A histidine, its flat ring flanked by leucines and charged side chains, stands out at this site on the chaperone modulatory protein CbpM from Amorphus. The binder is an 82-residue minibinder that meets this target with its second and third helices.

Target: MSYTEDQVVATVETLSVERLRRWVAEGWIIPATGEAVLTFTEIDVARVRLVCHLTDELDVGEEAVPVILSLLDQVHGLRGELKRLAGAIERQPETVRDAIRRELEPDRTG

Starting binder: MSRRFRRFTERQLRRYGIDPDELSDRQFDVAAILAAILYEQYRAKGRKGPPSRRERRRARRTFEAMVELAEAILRRLFGEDQ

Predicted complex (target, then binder):
Amino acid sequence: MSYTEDQVVATVETLSVERLRRWVAEGWIIPATGEAVLTFTEIDVARVRLVCHLTDELDVGEEAVPVILSLLDQVHGLRGELKRLAGAIERQPETVRDAIRRELEPDRTG
Amino acid sequence: MSRRFRRFTERQLRRYGIDPDELSDRQFDVAAILAAILYEQYRAKGRKGPPSRRERRRARRTFEAMVELAEAILRRLFGEDQ
């Protein structure tokens, strides 16, 4: 599902269109530009909600917000990719899985 | 994450009413970021004693927003939310 700018502002408490536009301009929120207008995904809305909590409820300094978002993106992205890779590996024959395990254990000569 | 940092994280979370024993490994990694934020805010305010009910509620809401973001990412990556 995608959201327009106005829909995001209507959905997220305490958000103004001015704040949302500022966060887009600063690169904290990176919406799609795919049909001559900005569209926001479910992930973008969740990021917007989080920024509101960080700034309004926890009083996090604005300079720390992009660092926190970057760390969270790395945690979430890496976990998702590892789960996808693990699933693909589990679908392989045991010989392939053993070969992969050997490659991931670099010290065999002890 | 070092064992010392893990124990620090657990102590901070418990101060704010977030039970680390109920968290998945992914949720714990997210919670560690929150724990660091809460510790720095506590220090910056010059020590006010234990967190208030309002502060605990705000920390929990922020944690829930972090988890919501994680779940939204996972739904996109896997295309299913069964």

All structures here are computer models, and the binding outcomes are predictions drawn from them, with nothing measured. Every swap is made in the incumbent, the best binder so far.

## Positions 25, 68 and 73

If aspartate 25 to asparagine, glutamate 68 to aspartate and isoleucine 73 to valine went in, would the complex be more or less stable?

Prediction: About equally stable. The shorter binder Asp68 loses a salt bridge to target Arg49, while Val73 still meets target Ile43 and His76. Position 25 only grazes the target either way. The starting design stays.

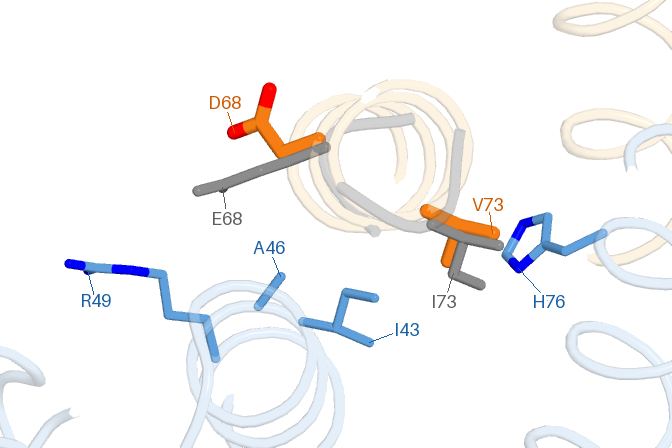
Isoleucine 73 to valine and glutamate 68 to aspartate (old side chains gray, new orange), with target Ile43, Ala46, Arg49 and His76 in blue. Only one of the repeated predictions is pictured each time, with dashes for its possible hydrogen bonds; the description keeps to bonds found in a majority of the models.

## Position 62

How does threonine 62 to valine alter the way the binder recognises the target?

Prediction: Recognition is essentially unchanged. Valine has threonine's shape, with a methyl replacing the hydroxyl, and rests against the same target residues, His53 and Leu58. The swap is not kept.

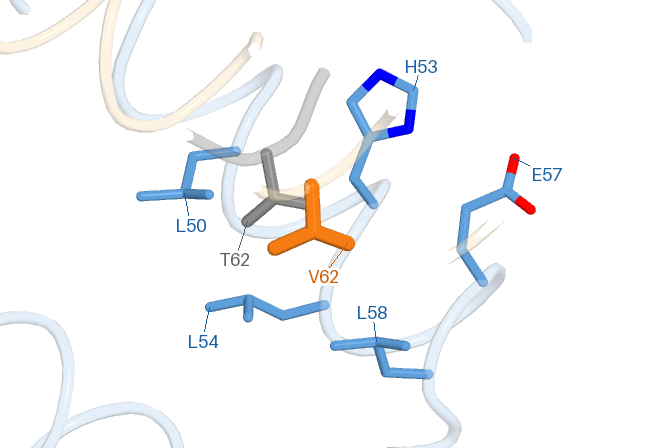
Threonine 62 to valine, with target His53, Glu57 and Leu58.

## Positions 34, 70 and 78

Would I regret ordering leucine 34 to tyrosine, alanine 70 to tyrosine and phenylalanine 78 to threonine together?

Prediction: Probably; binding gets far worse. No reliable bound arrangement emerges. Binder Ala70 lies against target His76, where tyrosine may not fit, and threonine removes the ring resting on target Lys83. No single swap can be blamed.

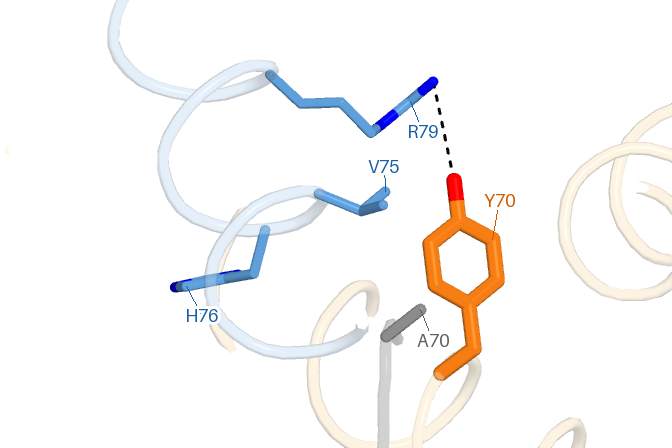
Alanine 70 to tyrosine, with target Val75, His76 and Arg79.

## Positions 33, 37 and 75

Is the variant with isoleucine 33 to threonine, isoleucine 37 to aspartate and arginine 75 to glutamine worse at binding than the incumbent?

Prediction: Yes, far worse. Its placement on the target becomes uncertain. The isoleucines cover target Leu71, Leu72 and Ile68, a greasy patch that probably disfavors polar replacements. Glutamine also lacks the charge that pairs with target Glu42, so the cause may be shared.

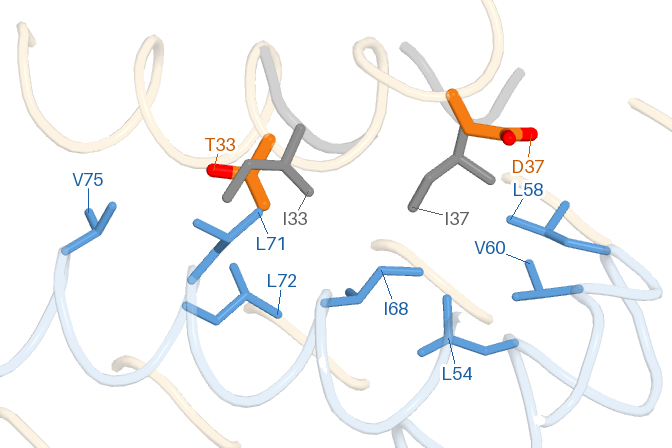
Isoleucine 37 to aspartate and isoleucine 33 to threonine, laid onto the earlier design's pose, with target Ile68, Leu71 and Leu72.

## Position 69

With leucine 69 to glutamine, would the complex be more or less stable?

Prediction: Much less stable. Binder Leu69, in the third helix, nestles against target Ala46 and Arg47. Glutamine yields no trustworthy complex, perhaps because its amide replaces hydrophobic surface without finding suitable partners.

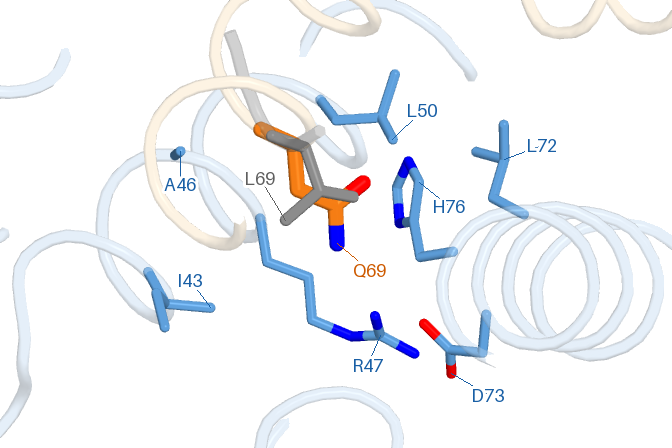
Leucine 69 to glutamine, with target Ala46, Arg47 and Leu50.

## Position 69 again

What does leucine 69 to tyrosine do to recognition?

Prediction: Recognition improves. The ring keeps leucine's contacts and adds target Ile43 and Leu50, while the residue hydrogen-bonds to target Arg47 and Asp73. A large hydrophobic body with a polar tip appears to suit this mixed pocket. Although binder Ala72 loses touch with target Glu42, this variant becomes the incumbent.

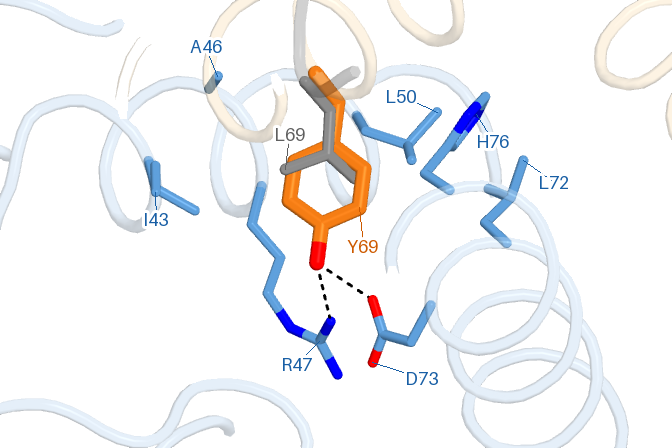
Leucine 69 to tyrosine, with target Ile43, Arg47, Leu50 and Asp73.

## Position 41

Is glutamine 41 to tyrosine something I'd regret ordering?

Prediction: Probably; binding gets worse. In the binder's second helix, Gln41 hydrogen-bonds to the backbone of target Leu58. Tyrosine trades that bond for packing on target Val60, and binder Phe78 loses target Gly80 and Arg84. The exchange seems unfavorable in this design.

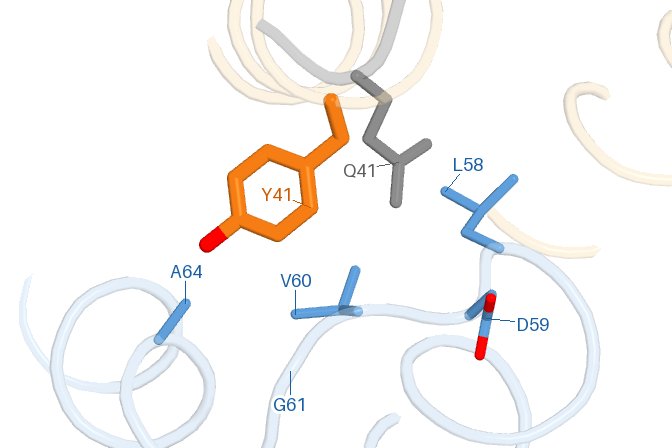
Glutamine 41 to tyrosine, with target Leu58, Asp59 and Val60.

## Position 33

Does the isoleucine 33 to tyrosine variant bind worse than the incumbent?

Prediction: Yes, far worse. Tyrosine still touches target Leu71 and Leu72 and adds Val75, so the contacts alone do not explain the drop. This hydrophobic patch may accommodate a bulky, hydroxyl-bearing ring poorly.

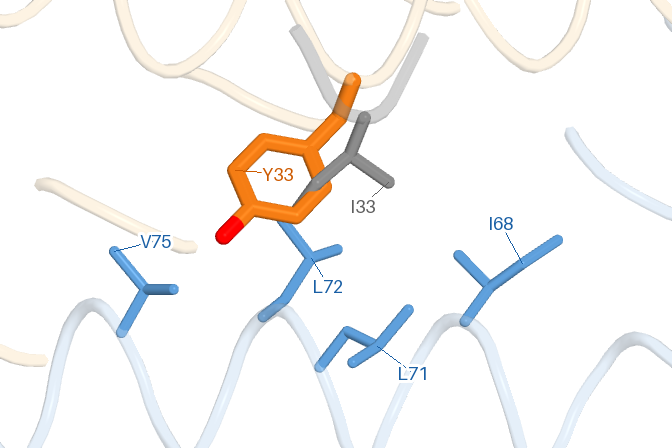
Isoleucine 33 to tyrosine, with target Leu71, Leu72 and Val75.

## Position 66

If methionine 66 to leucine went in, would the complex gain or lose stability?

Prediction: It loses a great deal. Leucine keeps target Leu50 and adds target Leu72, but binder Ile33 loses target Leu71, and binder Phe78 loses target Gly80 and Arg84. A branched side chain may shift the fit where flexible methionine adapts.

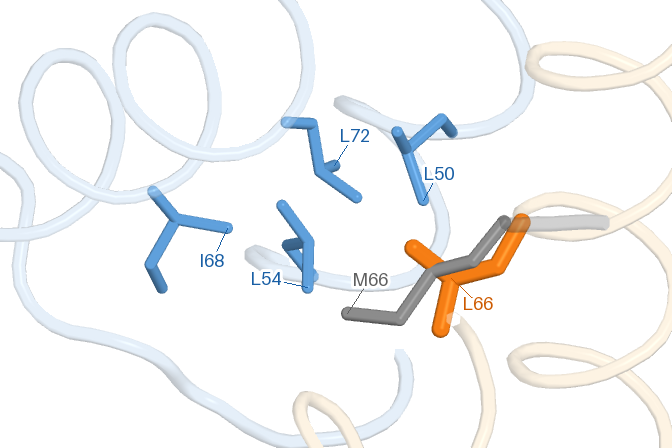
Methionine 66 to leucine, with target Leu50, Leu54 and Leu72.

## Position 72

How does alanine 72 to leucine alter recognition?

Prediction: Recognition improves. Alanine touches only target Ile43, whereas leucine also reaches Glu42, and binder Met66 and Tyr69 now meet target Leu72. The extra packing apparently outweighs losing binder Arg75's salt bridge to target Glu42 and binder Ile73's contact with target His76. Leucine joins Tyr69 in the incumbent.

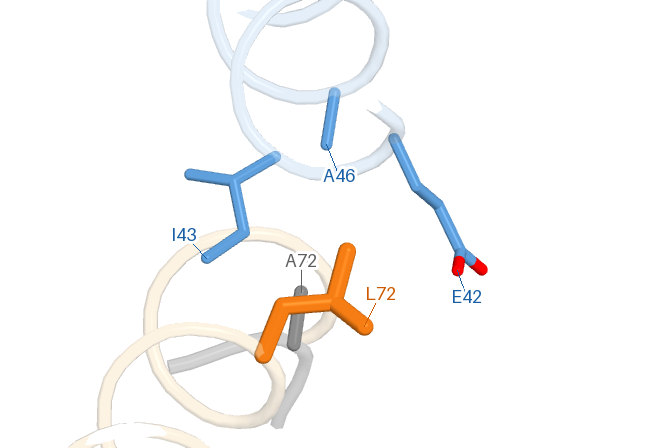
Alanine 72 to leucine, with target Glu42, Ile43 and Ala46.

## Position 66 again

Would I regret ordering methionine 66 to leucine in this new incumbent?

Prediction: Probably; binding gets far worse. Both side chains touch target Leu50 and Leu72, and only binder Leu74's contact with target His76 disappears. That hardly explains the drop, but two backgrounds now suggest that methionine's shape matters.

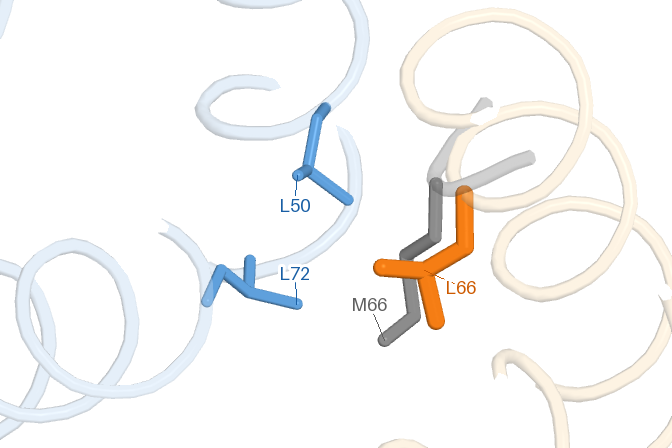
Methionine 66 to leucine, with target Leu50 and Leu72.

## Back to position 69

Is the tyrosine 69 to glutamate variant a weaker binder than the incumbent?

Prediction: Yes, weaker. Glutamate forms a salt bridge with target Arg47 but gives up target Ile43, Leu50 and Leu72, along with the hydrogen bond to Asp73. Charge pairing seems unable to replace the ring's broad packing.

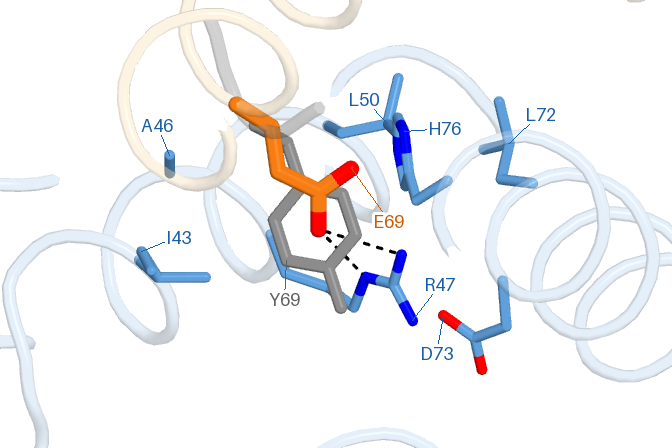
Tyrosine 69 to glutamate, with target Ile43, Arg47, Leu50 and Asp73.

## Position 59

Would alanine 59 to leucine make the complex more or less stable?

Prediction: Much less stable. Binder Ala59 merely brushes target Leu58, and with leucine no dependable binding arrangement appears. The larger side chain may crowd the interface or the binder's own helices.

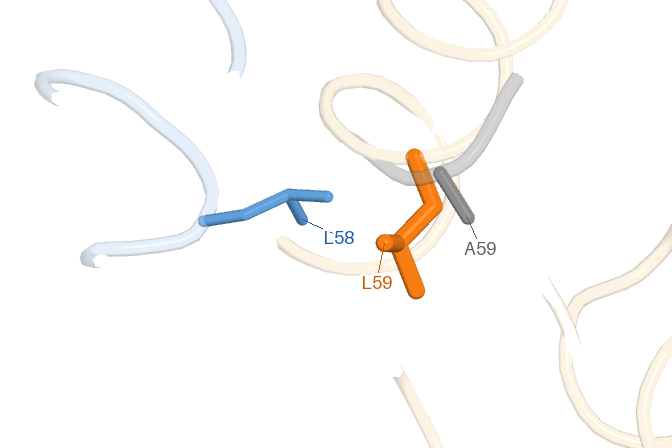
Alanine 59 to leucine, with target Leu58.

## Positions 41, 62 and 70

How do glutamine 41 to tyrosine, threonine 62 to valine and alanine 70 to glycine together alter recognition?

Prediction: Recognition improves. Binder Gln41 has only faint contacts by now, so there is no hydrogen bond to lose, and tyrosine settles on target Leu58. Val62 adds target Glu57, while Gly70 just skims target His76. Binder Ile37 also gains target Leu58, and binder Ile73 regains target His76, though a few other contacts go.

Singly, in earlier designs, the tyrosine is predicted to hurt and the valine to be neutral. Glycine is never tested alone, so credit stays with the trio, and all three enter the incumbent.

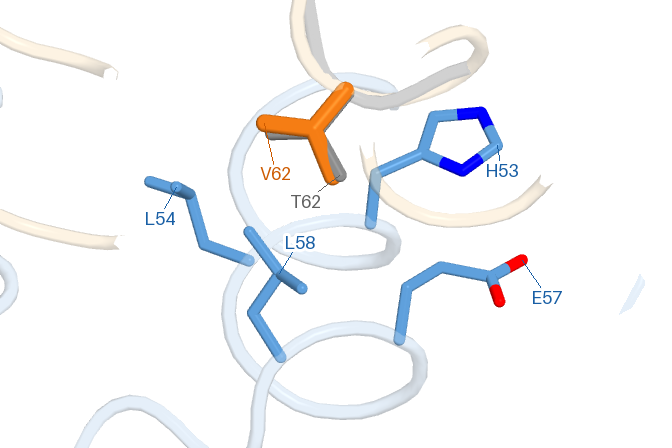
Threonine 62 to valine, with target His53, Leu54, Glu57 and Leu58.

## Position 64

Is glutamate 64 to aspartate an order I'd regret?

Prediction: Not really; binding is about the same. Neither side chain makes lasting contact with the target, and the charge is preserved. The incumbent stays.

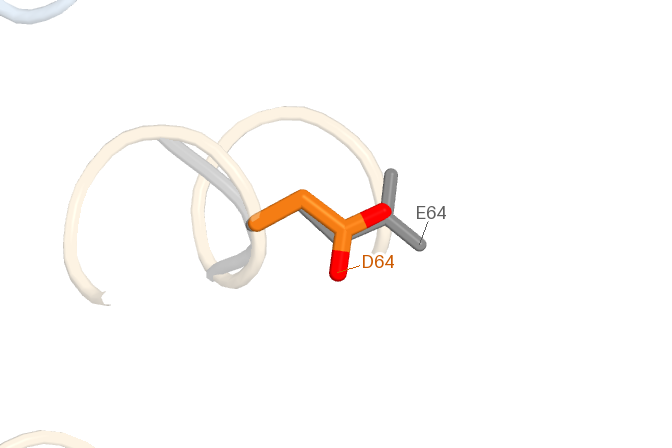
Glutamate 64 to aspartate, with no target residue close enough to draw.

## Positions 26, 34 and 72

Does the variant with arginine 26 to histidine, leucine 34 to valine and leucine 72 to phenylalanine bind worse than the incumbent?

Prediction: Yes, far worse. It has no convincing placement. Binder Arg26 rests on target Arg79 despite their like charges, Leu34 grazes target Leu58, and binder Leu72 fits against target Glu42 and Ile43. Phenylalanine might overfill that spot, but the three effects cannot be separated.

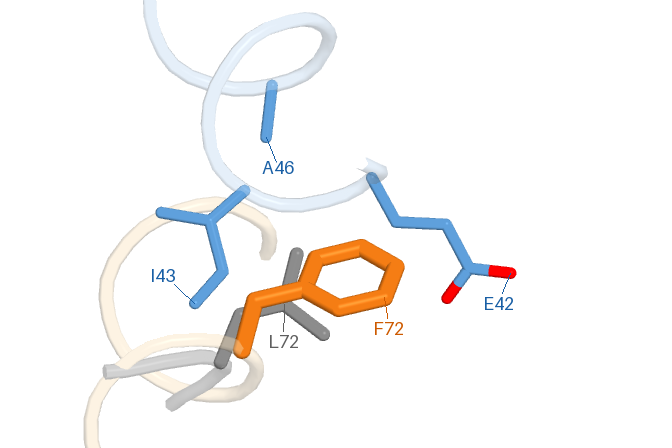
Leucine 72 to phenylalanine, with target Glu42, Ile43 and Ala46.

## What does this target want?

The best design carries Tyr41, Val62, Tyr69, Gly70 and Leu72. It has a confidently modelled interface and is predicted to bind far better than the start.

Final binder: MSRRFRRFTERQLRRYGIDPDELSDRQFDVAAILAAILYEYYRAKGRKGPPSRRERRRARRVFEAMVEYGELILRRLFGEDQ

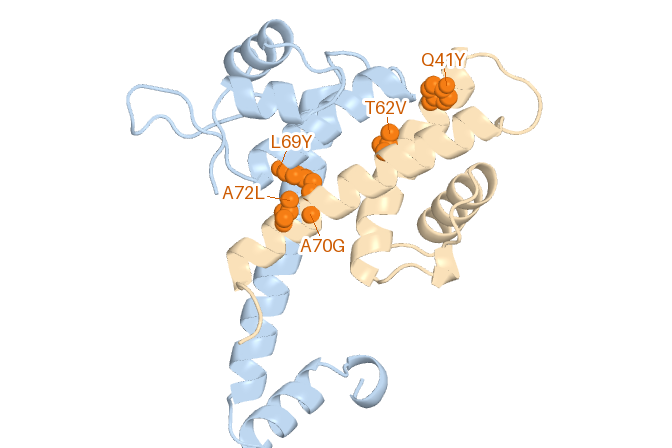
The final complex, with the target pale blue, the binder pale orange and side chains that differ from the start as orange spheres.

The predictions favor tyrosine at binder position 69, packing on target Ile43 and Leu50 while hydrogen-bonding to Arg47 and Asp73. They prefer leucine to alanine at 72, against target Glu42 and Ile43, and methionine to leucine at 66, against target Leu50 and Leu72. Binder Ile33 and Ile37 supply aliphatic cover for target Ile68, Leu71 and Leu72. Tyr41, Val62 and Gly70 are supported only as a set.

Salt bridges complete the modelled interface: binder Asp29 to target Arg79, binder Arg58 and Arg61 to target Glu57, and binder Glu68 to target Arg49. Extra contacts or charge pairs do not by themselves ensure better predicted binding.

The predictions advise against glutamine or glutamate at 69, tyrosine at 33, and leucine at 59 or 66. Polar residues at 33 and 37 are also suspect, though tested only in combination.